Fitting a nanobody to a DUF6950 protein from Rhizobium

An exposed patch of nonpolar side chains offers a binder few charges to pair with, so the chemical problem is to cover it closely enough to exclude water. The target here, a DUF6950 domain-containing protein from Rhizobium, presents such a patch in F112, P114 and L115, with P85 and P124 nearby. Every structure and outcome below is computed, and none is measured.

Target sequence: MTSLSEYAALPHRWVWGGMGGDDCTTFCARWVEEVTGTNPIGNFIGTYSTREEANAIIALLGGIERMIDDGLARMGISRTDDPQPGDIGLISAPVGFEASGITQKQIPAIRFGPLWLAMSARGPVAKQATHSAAWRIS

Starting nanobody: QVQLQESGGGLVQPGGSLRLSCAASGDVFRIVIMGWYRQSPGKQRELVATITLGIGTDHVYSVKGRFTISRENAKNAWYLQMNSLKPEDTGVYYCHAWDSSDRDSWGQGTQVTVSS

Numbering is sequential along each chain, not by an antibody scheme. Target residues are marked as such; all others are the binder's. Each candidate is made from, and compared with, the template, meaning the best design so far.

How does I33→L + T52→V affect affinity?

Result: Predicted affinity falls sharply. In the template, I33 of CDR1 rests against target F112, P114 and L115, while T52 of CDR2 grazes the patch. The candidate has no reliable binding position. Leucine branches differently and may fit poorly, but neither substitution is isolated.

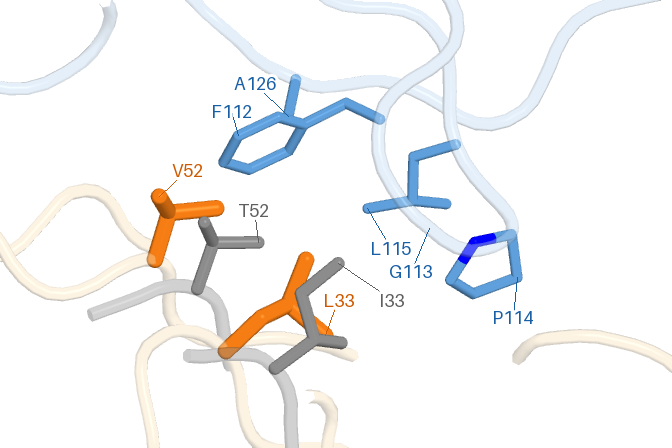
I33→L + T52→V by target F112, P114, L115 and A126, with old side chains gray, new ones orange and target residues blue. Here and below, any dashes link polar atoms that lie close in one sampled model; a bond that most other predictions lack is treated as absent in the text.

Would dropping V32→L + D102→Y from the panel mean missing a better binder?

Result: Yes, it is predicted to bind better, and it becomes the template. In CDR3, D102 met only target P85; tyrosine also reaches target L4, and its ring plausibly suits these nonpolar partners better than a carboxylate. Residue 32 moves from target F112 to S5, and I55 leaves target A8.

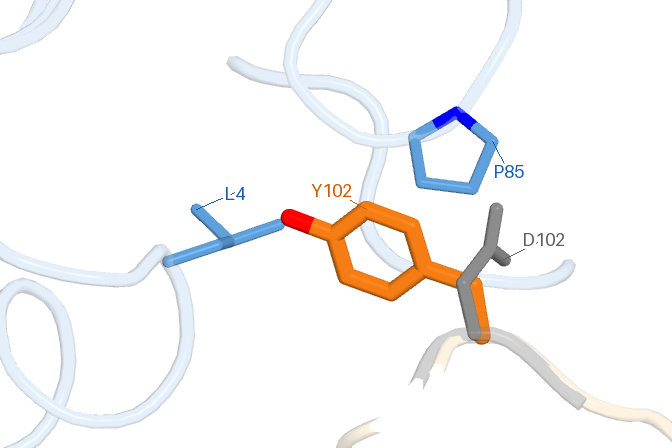
D102→Y beside target L4 and P85.

Does W98→T + Y102→I push affinity up or down?

Result: Far down in the prediction, with no dependable placement. W98 in CDR3 spanned target P85, F112, G113 and P114, and Y102 covered target L4 and P85. Two smaller side chains probably cannot replace those broad rings.

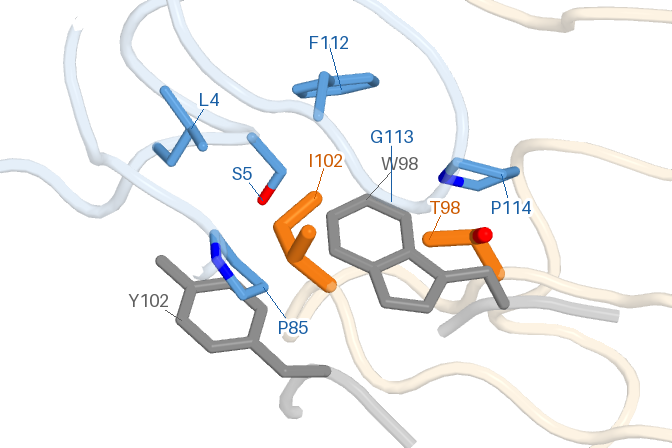
W98→T + Y102→I near target L4, P85, F112 and P114.

What happens to binding with I55→P + S100→K?

Result: Modelled binding gets much weaker, and the complex is uncertain. I55 in CDR2 lay against target F112 and P124, whereas S100 in CDR3 only brushed target S5. Proline could remove that coverage and distort the loop, though lysine may contribute.

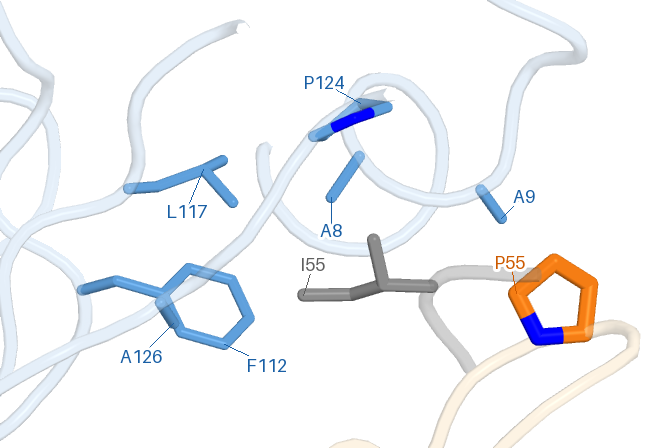
I55→P, overlaid on the template's pose, near target F112 and P124.

How would you rate L32→I + Y102→G?

Result: Harmful, by prediction. I32 keeps target S5 and adds F112, but glycine gives up tyrosine's hold on target L4 and P85. That loss seems to outweigh the gain.

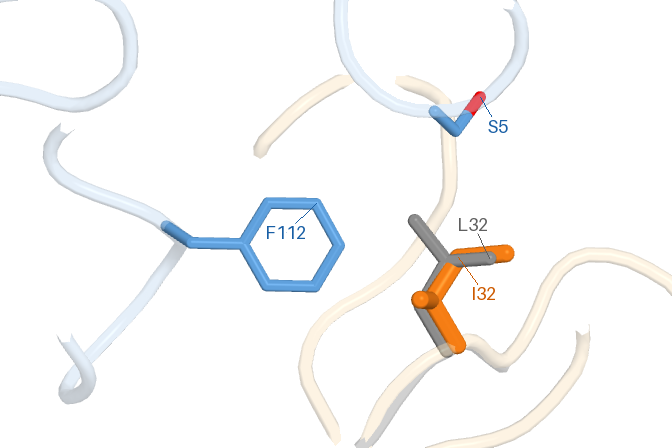
L32→I beside target S5 and F112.

What effect does S100→N have on affinity?

Result: None discernible in the prediction, so the template stays. Both small polar side chains merely skim target S5, and I55 regains target A8 without evident benefit.

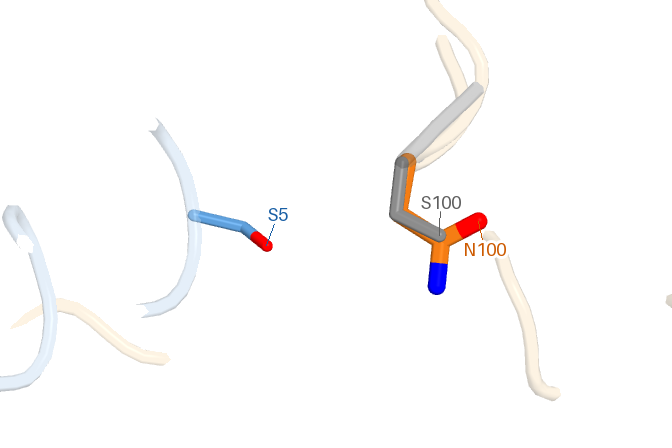
S100→N beside target S5.

Would skipping I33→M + H96→E + S100→L cost us a better binder?

Result: No, expected binding declines steeply, and no convincing complex forms. Flexible methionine replaces I33 on the central patch, glutamate puts a charge where H96 of CDR3 met nonpolar target P114, and leucine replaces a marginal serine. Either of the first two could explain it.

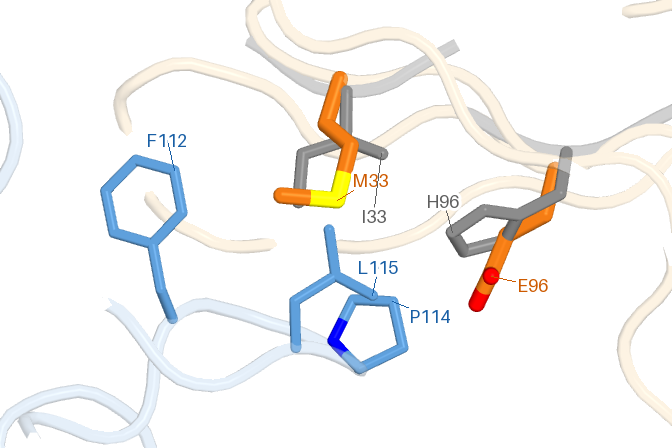
I33→M + H96→E, overlaid on the template's pose, near target F112, P114 and L115.

Which way does L32→F + S100→G move affinity?

Result: Steeply down, as modelled, with the placement unresolved. Both original residues sat by target S5, L32 more closely. A ring might crowd that edge, or glycine might loosen CDR3.

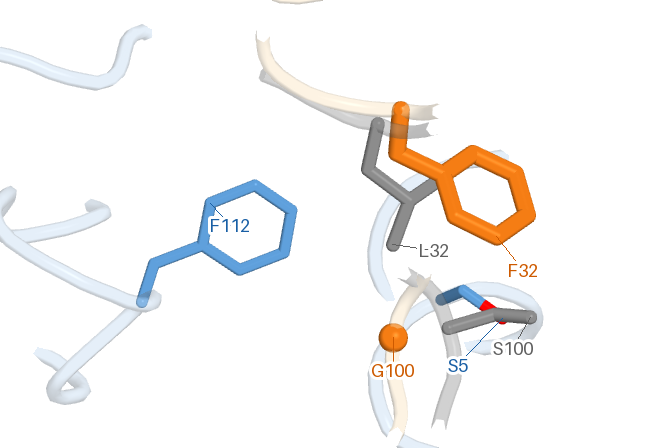
L32→F + S100→G, overlaid on the template's pose, near target S5 and F112.

What becomes of binding with I33→L + G54→F + I55→V?

Result: It is predicted to weaken greatly, leaving no trustworthy pose. Both isoleucines touching target F112 change, and a bulky ring replaces G54, which lay just by target A8 and A9. I33→L has now appeared in two large losses, though never alone.

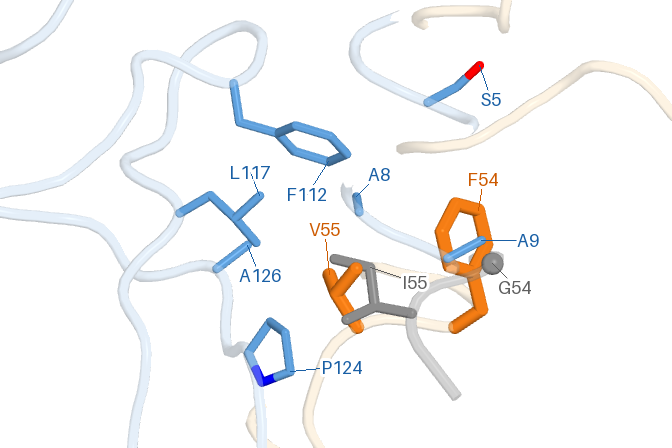
G54→F + I55→V near target A8, A9, F112 and P124.

How does L32→E + T50→S + Y102→R rate?

Result: Very harmful, most likely, and the computed pose is unreliable. Charges replace L32 against target S5 and Y102 against target L4 and P85, where burial would probably be costly. Serine also trims T50 in CDR2, which lightly touched target L115.

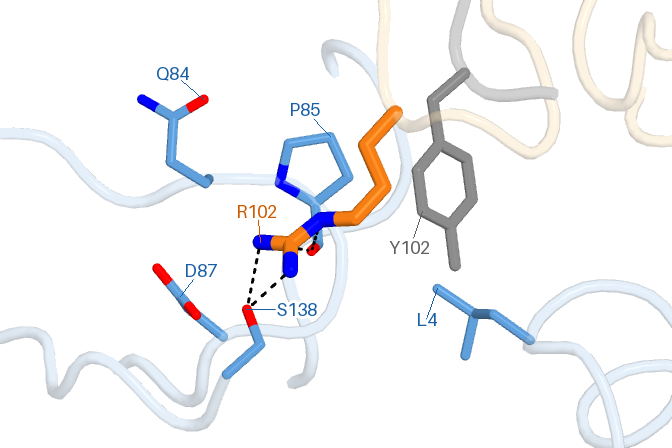
Y102→R near target L4, Q84, P85 and D87.

How does Y102→L affect affinity?

Result: Predicted affinity drops sharply, and the binder finds no clear position. This lone substitution shows that nonpolar character is insufficient beside target L4 and P85. Tyrosine's reach, flat face or hydroxyl may matter, though the contacts do not explain why leucine fares worse than the earlier glycine candidate.

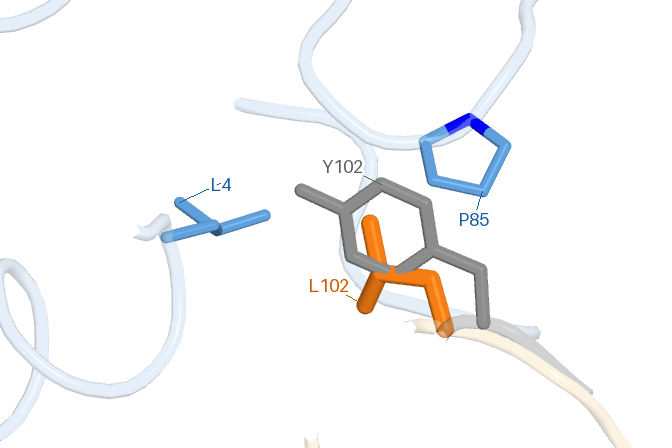
Y102→L beside target L4 and P85.

Would leaving out H59→M + W98→S forfeit a better binder?

Result: No, modelled binding declines. Serine keeps only a faint touch on target G113 and P114, and residue 59 trades slight contact with target P124 and V125 for K127. The binder shifts, losing I33 on target P114 and I55 on target P124. New contacts, including a backbone hydrogen bond between framework L47 and target Q128, apparently fail to compensate.

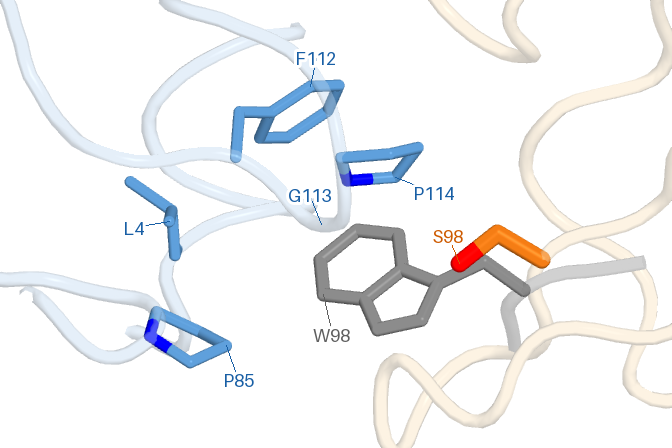
W98→S near target P85, F112, G113 and P114.

Does I33→G + H96→I + Y102→V raise or lower affinity?

Result: It lowers predicted affinity greatly, and no pose is credible. Glycine strips away the side chain covering target F112, P114 and L115, valine shortens the reach toward target L4 and P85, and H96 changes beside target P114. The damage cannot be apportioned.

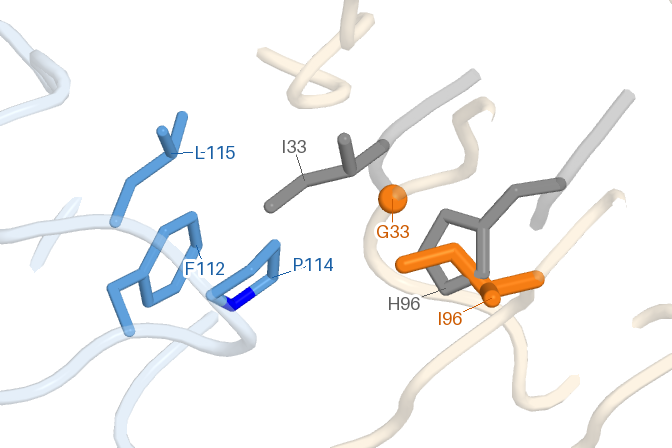
I33→G + H96→I near target F112, P114 and L115.

What happens if we go with L32→F + I33→V + T52→L?

Result: Computed binding gets much weaker. F32 adds target F112, and L52 extends from target F112 to A8, P124 and V125. However, the binder shifts: V33 loses target P114 and L115, H96 loses target P114, and I55 loses target F112 and P124. Even new hydrogen bonds to target A126 and Q128 seem a poor exchange for that coverage.

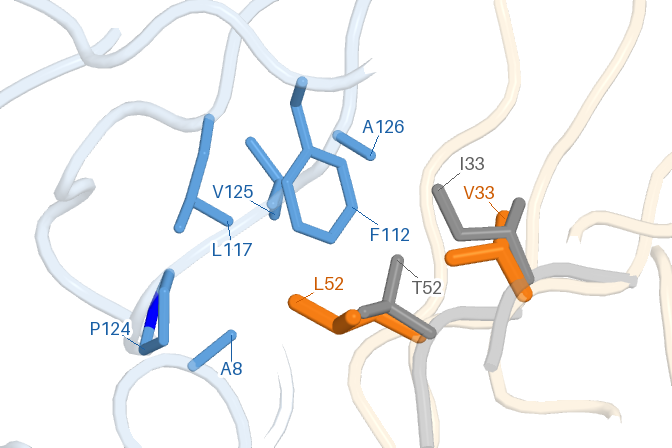
I33→V + T52→L, with the template overlaid on the candidate's pose, near target F112, P124 and V125.

How would you rate M34→L + T52→V + S100→D?

Result: Beneficial, by prediction, and this becomes the template. Valine replaces threonine's hydroxyl with a methyl and contacts target A126 instead of F112, plausibly suiting these nonpolar surroundings. Residue 34 has no lasting target contact either way, D100 still skims target S5, and I33 loses target P114. No substitution earns sole credit, but valine's tolerance here further implicates I33→L in the first candidate.

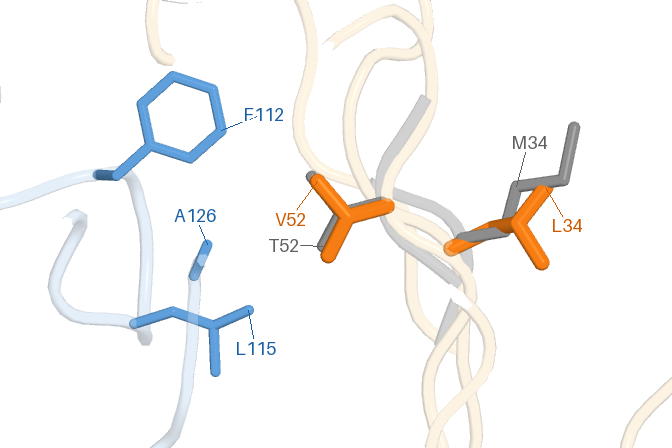
M34→L + T52→V with target F112, L115 and A126.

What does V52→T + D100→N + Y102→G do to affinity?

Result: Predicted affinity decreases greatly. Threonine loosens the contact with target A126, glycine abandons target L4 and P85, and N100 remains marginal. Since asparagine was tolerated earlier, the other two are the likelier causes.

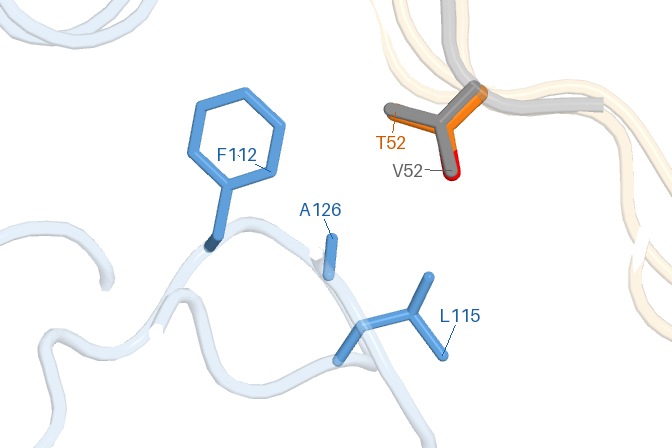
V52→T near target F112, L115 and A126.

Would dropping F29→P mean missing a better binder?

Result: No, it is expected to bind about the same, and the template stays. Neither side chain at this CDR1 position makes a lasting target contact.

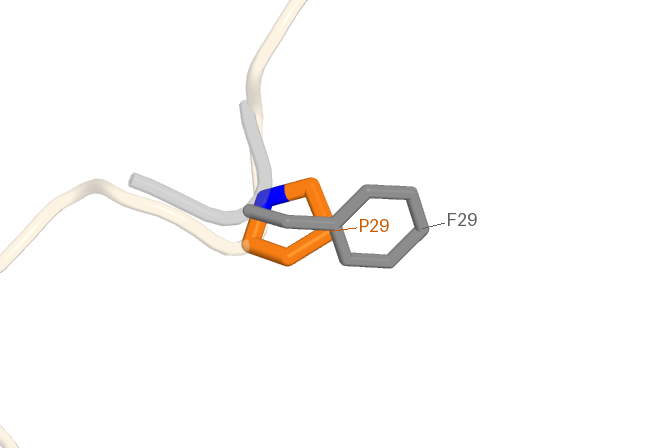
F29→P, with no target residue close enough to draw.

Does L53→P push affinity up or down?

Result: Up, as predicted, and it becomes the template. Neither residue steadily touches the target, so proline may act by restraining CDR2. L32 gains target F112, I33 regains target P114 and T50 settles against target L115, while V52 loses target A126 and W98 loses target P114.

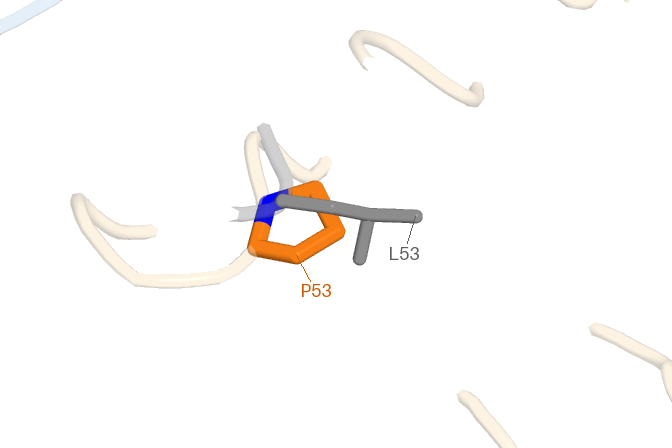
L53→P, with no target residue close enough to draw.

This template is the best design overall, carrying V32→L + M34→L + T52→V + L53→P + S100→D + D102→Y. It is predicted to bind far better than the start, with a confidently modelled interface.

Final nanobody: QVQLQESGGGLVQPGGSLRLSCAASGDVFRILILGWYRQSPGKQRELVATIVPGIGTDHVYSVKGRFTISRENAKNAWYLQMNSLKPEDTGVYYCHAWDDSYRDSWGQGTQVTVSS

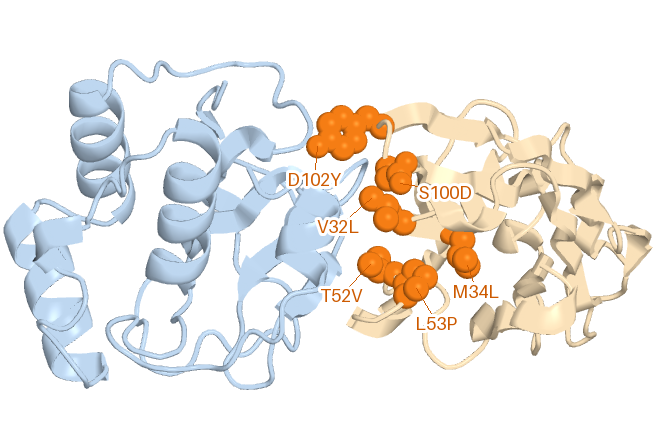
The final complex, with target pale blue, binder pale orange and side chains differing from the start as orange spheres.

The predictions favor close nonpolar coverage of target F112, P114 and L115, centred on I33 and supported by L32, T50 and V52. They favor broad aromatic rings in CDR3, with W98 over target P85, F112 and G113, and Y102 over target L4 and P85. Toward the rim, I55 meets target V125, L47 meets target Q128, and D58 forms a salt bridge with target K127, although the last two positions are never varied. Proline helps at 53, and position 100 appears to accept small polar residues.

The predictions argue against replacing Y102 and, less directly because those substitutions come in groups, against altering I33 or I55, shrinking W98, or placing charges on the nonpolar patch. Extra peripheral contacts do not appear to repay uncovering its centre.